# Substitutions in a minibinder against an algal leucine-rich repeat protein

The binder covered a surface of loops and a short strand near the C-terminal end of the target sequence, where hydrophobic side chains lay among charged residues and exposed backbone. The target was a leucine-rich repeat domain-containing protein from Emiliania huxleyi, possibly just one domain of it, and the binder was a helical miniprotein of 68 residues.

Target sequence: MERWEGGEEEEEEGEEEGEEEEGPAYPIDEGGHALVPNGVIALEGGAFYECSTLTSITLPDSLTAIGDEAFNGCDYLTAVTLPDSLASISERAFGGCSALTSLTLPDSLTSGGGCRL

Starting binder: SQREKDRFEARILMGIVNVLKDFKKNGDVKIAIKELKKLRKLLKKYGEPELDYIFPIIDNNIKKIEAQ

The structures and binding effects described here were all computed, not measured.

At the start, the binder's first helix ran from the target's Glu91 and Arg92, across Ile89 and Phe94, to Asp84 and Leu105. Its third helix lay against the target's Leu100, Thr101 and the strand from Ser102 to Thr104. Each trial altered the best design so far, called the parent, and was compared with it. Throughout, residues numbered up to 68 are the binder's and higher numbers are the target's.

## Trial 1: E48D+P56S

E48D+P56S was predicted to improve binding and became the parent. Loop position 48 made no steady target contact with either acid. In the third helix, Ser56 packed against the target's Thr101 as proline had, while Glu9 lost its hydrogen bond to the Arg92 backbone. These contacts did not explain the gain. Removing proline may have steadied the helix, but neither substitution was tested alone.

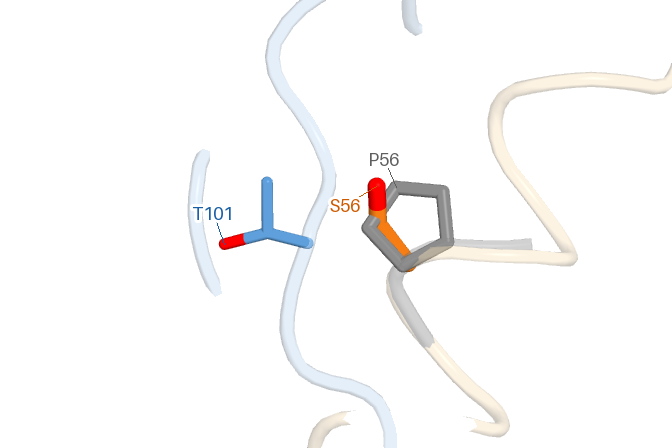
P56S beside the target's Thr101, with the old side chain gray, the new one orange and target residues blue. Only one of the repeated predictions is pictured each time, with dashes for its possible hydrogen bonds; some don't hold up in repeat predictions, and the text doesn't count them.

## Trial 2: L20M+K21L+K24W

L20M+K21L+K24W ranked far worse and was discarded. In the first helix, Lys21 had hydrogen-bonded to the target's Asp84 and Leu86 backbone, while Lys24 had formed a salt bridge with Asp84 and a hydrogen bond to the Pro106 backbone. Their replacements offered only packing, and Met20 kept Leu105 but lost Thr104. Hydrophobic contact probably could not make up for the missing polar bonds.

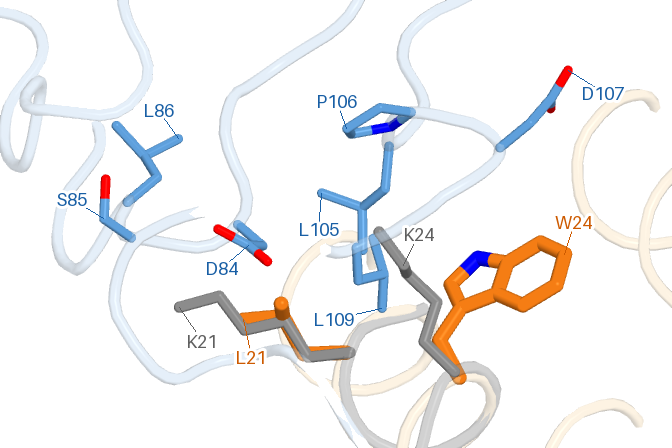
K21L and K24W near the target's Asp84, Leu86, Leu105, Pro106 and Leu109.

## Trial 3: A10I+V17F

The model rated A10I+V17F much less likely to bind, so the parent stayed. Both first-helix positions had only grazed the target. Ile10 now packed against Ser90 and Glu91, and Phe17 against Leu82, Asp84, Leu86 and Leu105. However, the binder's Lys21 lost its Leu86 hydrogen bond, Met14 left Ala87, and Lys24 left Leu105. The added bulk may have displaced neighboring side chains.

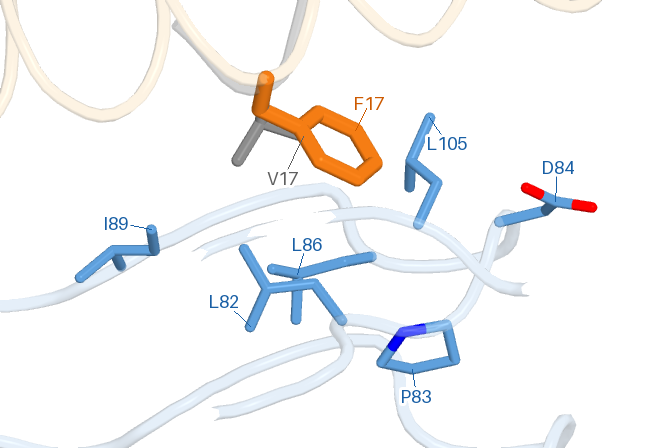
V17F among the target's Leu82, Asp84, Leu86, Ile89 and Leu105.

## Trial 4: A10I

A10I alone was predicted to be advantageous and was carried forward. Alanine had scarcely reached the target's Ile89, Ser90 and Glu91, whereas isoleucine rested against the latter two, probably filling spare room. Even polar residues offer carbon atoms to pack against. This result also pointed to V17F as the damaging substitution in trial 3.

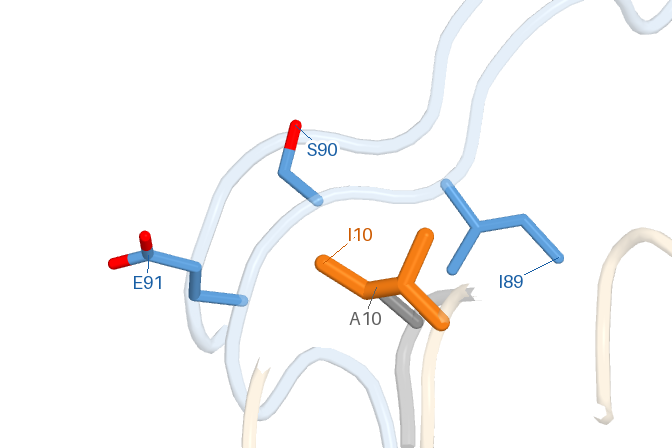
A10I beside the target's Ile89, Ser90 and Glu91.

## Trial 5: L20D+K21R

L20D+K21R was predicted to impair binding and was dropped. Arg21 preserved lysine's backbone hydrogen bonds and added a salt bridge to the target's Asp84, but Lys24 switched from Asp84 to Asp107 and lost Pro106. Asp20 hydrogen-bonded to the Leu105 backbone in place of leucine's packing on that residue. Putting a charge into a hydrophobic contact may have cost more than the new bonds returned.

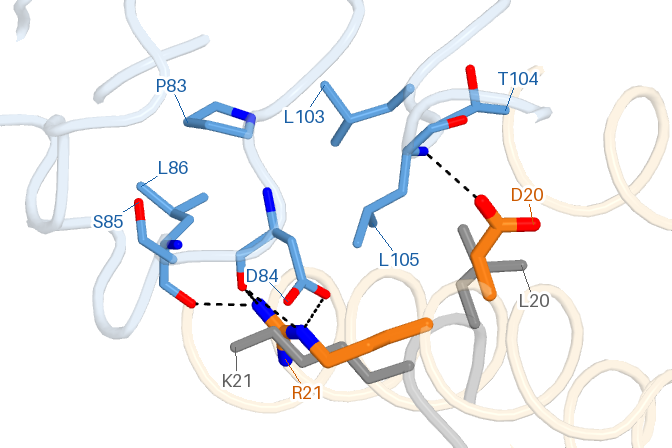
L20D and K21R near the target's Asp84, Leu86, Thr104 and Leu105.

## Trial 6: D6H+Y53F+N61E

D6H+Y53F+N61E ranked far below the parent and was rejected. No reliable binding arrangement emerged. In the parent, Asp6 had touched the target's Glu91 and Arg92, Tyr53 had packed against Phe94 and Leu100, and Asn61 had hydrogen-bonded to Thr104 and the Leu103 backbone. Glutamate lacks asparagine's donor group, but the loss could not be assigned to one substitution.

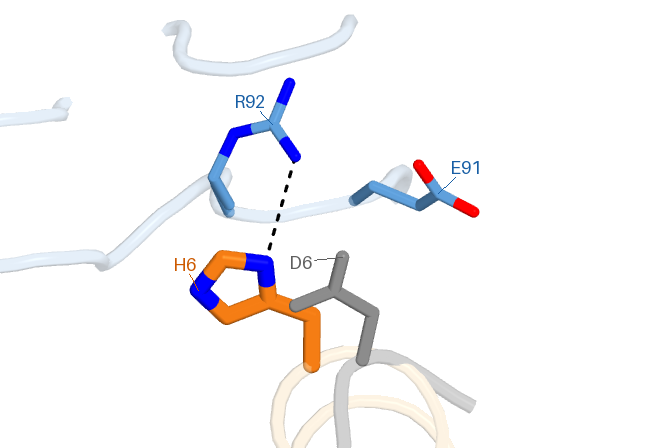
D6H beside the target's Glu91 and Arg92.

## Trial 7: D52N+I54L+K64R

By the model, D52N+I54L+K64R was more likely to bind, and it became the parent. In the third helix, positions 52 and 54 had no steady target contact before or after, and Arg64 only brushed Thr104, as lysine had. Elsewhere, the binder's Leu13 regained packing on Phe94, while Lys24 lost it on Leu105. The benefit may have been indirect, through the helix's stability or placement.

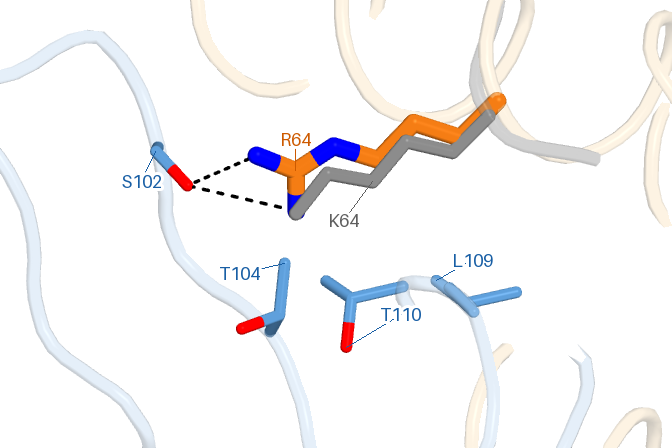
K64R near the target's Ser102, Thr104, Leu109 and Thr110.

## Trial 8: N26Q

N26Q was predicted to be tolerated, with no clear gain, and was not kept. Neither amide made steady target contact from this spot late in the first helix, so the extra methylene probably had little to affect.

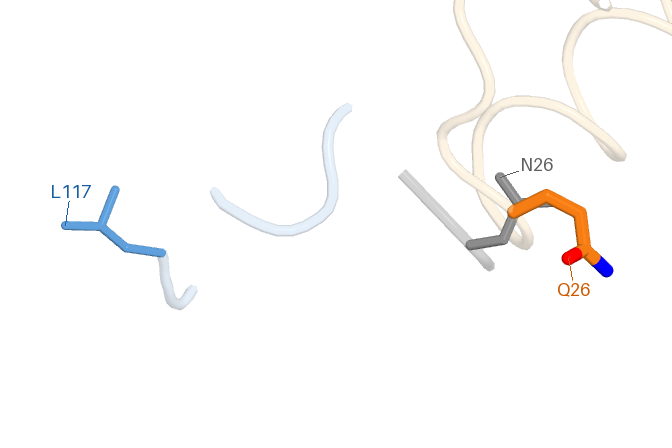
N26Q with the target's Leu117.

## Trial 9: F23L+Y53R

F23L+Y53R was predicted to be severely damaging and was set aside. Position 23 had no steady target contact with either residue. Tyr53 had lain against the target's Phe94 and Leu100, whereas arginine merely skimmed the stretch from Phe94 to Cys97. Leu13 also lost Phe94. A flexible, charged side chain probably suited this hydrophobic patch poorly, though F23L could have disturbed the binder's own packing.

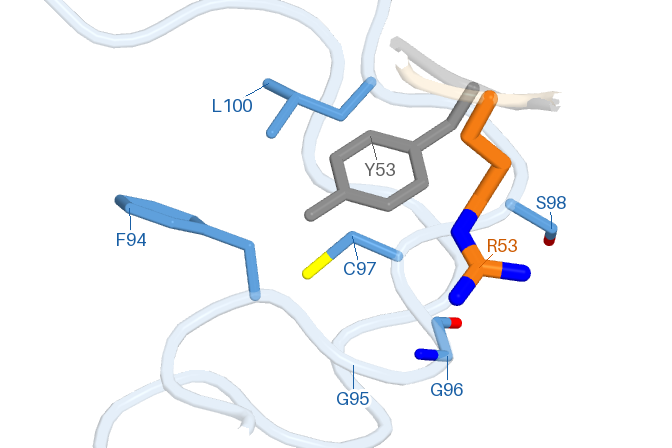
Y53R near the target's Phe94, Gly95, Gly96, Cys97 and Leu100.

## Trial 10: I65L

I65L ranked about level with the parent, which was retained. Near the end of the third helix, leucine reached the target's Leu109, where isoleucine had made no steady contact. The binder's Phe23 also gained Ser108, and Lys24 regained Leu105. Extra contact along this edge apparently counted for little.

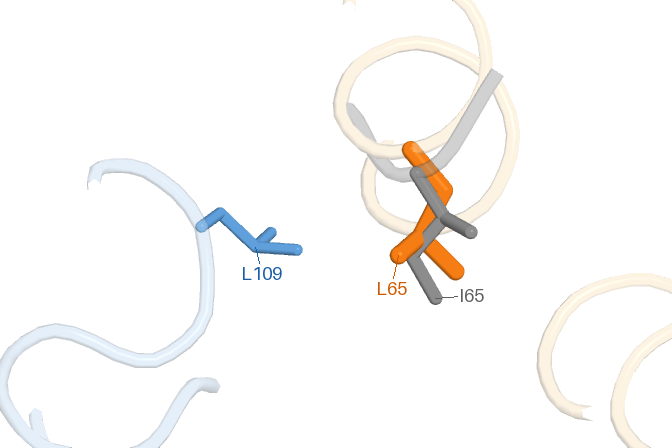
I65L beside the target's Leu109.

## Trial 11: Q2M+L20M

Q2M+L20M left predicted binding essentially unchanged and was not adopted. Gln2 had grazed the target's Arg92, while Met2 packed on Glu91, and the binder's Arg3 came near the like-charged Arg92. Met20 kept leucine's contact with Leu105 but lost Thr104. Methionine thus seemed acceptable here, making the lysine replacements the likelier problem in trial 2.

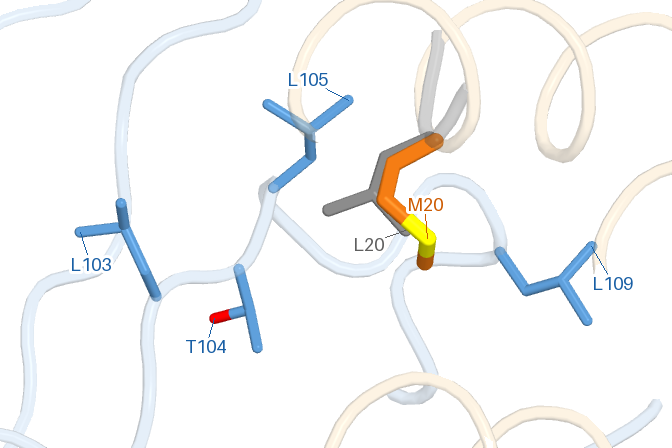
L20M near the target's Leu103, Thr104, Leu105 and Leu109.

## Trial 12: K21V+K24V+I57F

K21V+K24V+I57F made binding far less likely in the model and was discarded. The binder could not be placed with confidence. Valines could not supply the lysines' bonds to the target's Asp84, Leu86 and Pro106. Phenylalanine may also have crowded the site where Ile57 had met Leu100, Thr101 and Leu103, but these effects were not separated.

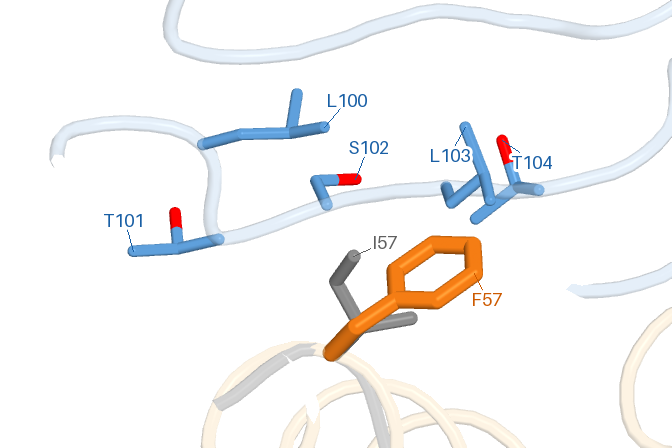
I57F, laid onto the parent's pose, beside the target's Leu100 through Thr104.

## Trial 13: I10A+R64K

The double reversion I10A+R64K ranked worse, leaving the parent in place. Alanine gave up isoleucine's packing on the target's Ser90 and Glu91, and the binder's Asp6 now sat close to the like-charged Glu91. Position 64 touched Thr104 only lightly either way. Given trial 4, losing Ile10 was the likelier cause.

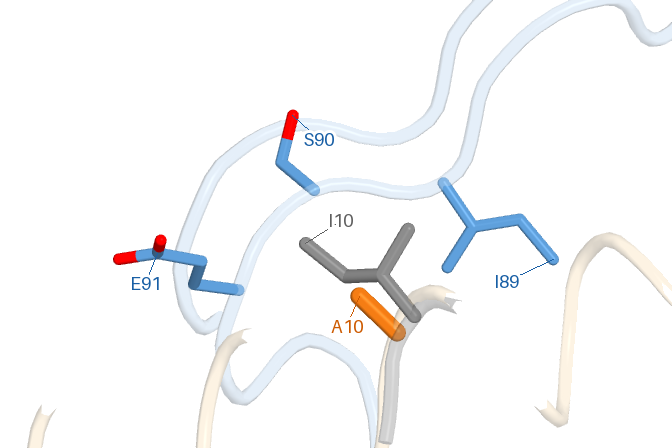
I10A beside the target's Ile89, Ser90 and Glu91.

## Trial 14: L13V+V17A

L13V+V17A was predicted to impair binding greatly and was dropped. The model found no dependable pose. Leu13 had packed against the target's Ile89 and Phe94, and Val17 had lain just within reach of Leu82, Ile89 and Leu105. Shortening both probably left too little hydrophobic surface in the middle of the first helix.

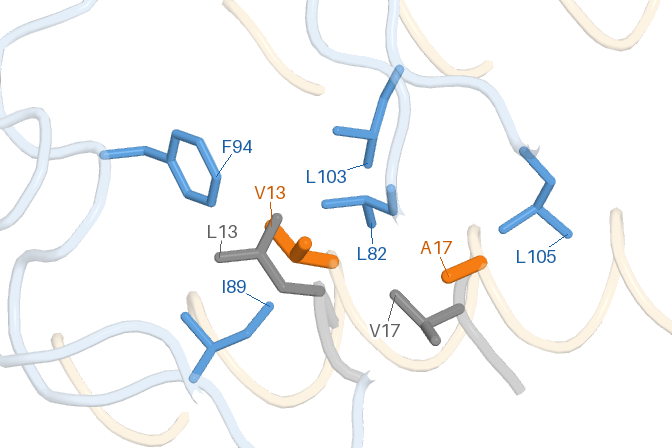
L13V and V17A facing the target's Leu82, Ile89, Phe94, Leu103 and Leu105.

## Trial 15: D6E+L20F

D6E+L20F ranked much worse and was not kept. Its position on the target was too uncertain to assign contacts. In the parent, Asp6 had formed a salt bridge with the target's Arg92, and Leu20 had packed on Thr104 and Leu105. The substitutions preserved charge and hydrophobicity, respectively, so reach or shape may have mattered at either site.

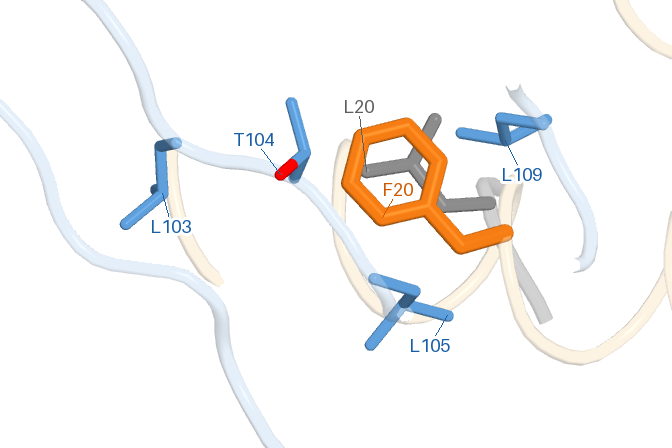
L20F near the target's Leu103, Thr104, Leu105 and Leu109.

## Trial 16: V17T

V17T was predicted to be highly damaging, and the parent stood. Threonine packed against the target's Leu82, whereas valine had lightly touched Leu82, Ile89 and Leu105. The binder's Asp6 also came close to Glu91. Threonine has nearly valine's shape but swaps a methyl for a hydroxyl, so burying a polar group among hydrophobic residues was the probable cost. Light contact had not meant freedom to substitute.

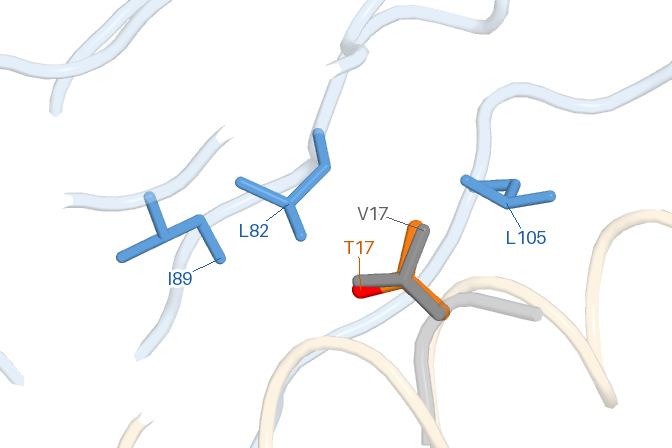
V17T among the target's Leu82, Ile89 and Leu105.

## Trial 17: D6S+E9R

The model judged D6S+E9R far less likely to bind, and it was rejected. Ser6 kept contact with the target's Glu91 but lost the Arg92 salt bridge. Arg9, like glutamate before it, only brushed Arg92, and also skimmed Phe94 and Gly95. The binder's Leu13 lost Ile89, and Tyr53 lost Phe94. Removing two acids and adding a positive charge near Arg92 may have unsettled the adjacent packing.

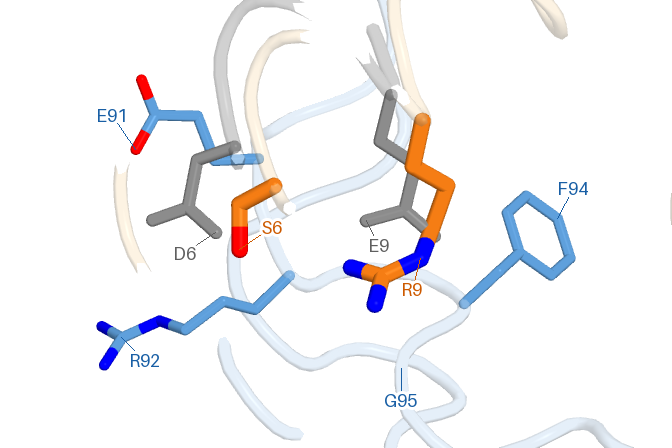
D6S and E9R near the target's Glu91, Arg92, Phe94 and Gly95.

## Trial 18: I10A+K44E

I10A+K44E was predicted to weaken binding and was not carried forward. Position 44, in the second helix, made no steady target contact with either charge. Ala10 again fell short of isoleucine's packing on the target's Ser90 and Glu91, consistent with trials 4 and 13, though a contribution from K44E could not be excluded.

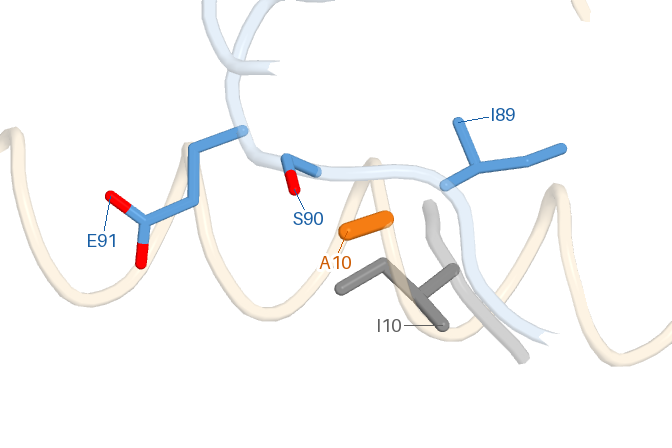
I10A next to the target's Ile89, Ser90 and Glu91.

## Trial 19: L20W+N60Y

L20W+N60Y ranked below the parent and was discarded. Trp20 kept packing on the target's Leu105 and hydrogen-bonded to Thr104, which Asn61 now also engaged. Tyr60 packed on Ser102 and Thr104 but gave up asparagine's hydrogen bond to the Thr101 backbone, and Lys21 lost Leu105. These losses may have outweighed the new contacts.

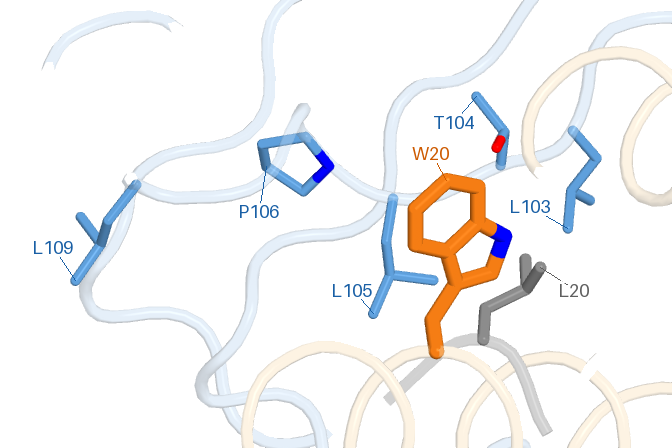
L20W near the target's Leu103, Thr104, Leu105, Pro106 and Leu109.

## The final design

The best design came from trial 7 and carried A10I+E48D+D52N+I54L+P56S+K64R. It ranked far better than the start, and its interface was predicted with confidence.

Final binder: SQREKDRFEIRILMGIVNVLKDFKKNGDVKIAIKELKKLRKLLKKYGDPELNYLFSIIDNNIKRIEAQ

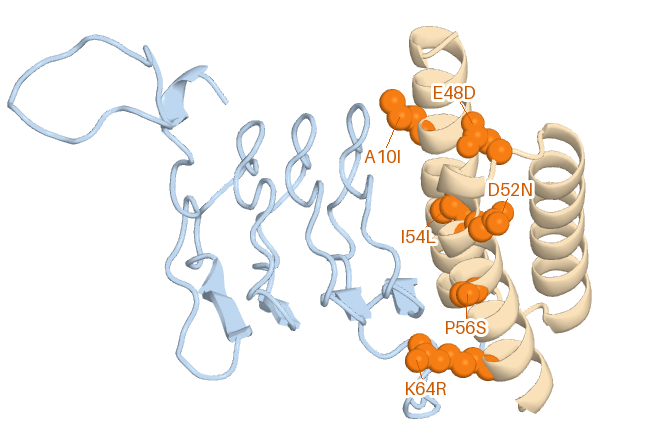
The whole final complex, with the target pale blue, the binder pale orange and side chains that differ from the start as orange spheres.

## What this target wanted from a binder

The predictions favored a hydrophobic face on the first helix. Ile10 against the target's Ser90 and Glu91 was the only gain isolated to one substitution. Leu13 covered Ile89 and Phe94, Met14 met Ser88 and Ile89, and position 20 appeared to suit leucine or methionine against Leu105. Position 17 favored valine, as larger, smaller and polar replacements all appeared in much poorer designs, although only threonine was tested alone.

Charged residues flanked this face. The model favored Asp6 beside the target's Arg92, and lysines at 21 and 24 to engage Asp84 and nearby backbone. On the third helix, the best design used aromatic Tyr53 against Phe94 and Leu100, aliphatic Ile57 against Leu100, Thr101 and Leu103, and Asn60 and Asn61 to hydrogen-bond to the Thr101 and Leu103 backbone. Support for these choices came from combined substitutions, so each was less certain.

The predictions argued against hydrophobic replacements for the two lysines, charges at 20 or 53, positive charge near Arg92, and new aromatic bulk at 17, 20, 57 or 60. They favored preserving close fit and existing polar bonds over simply adding contacts.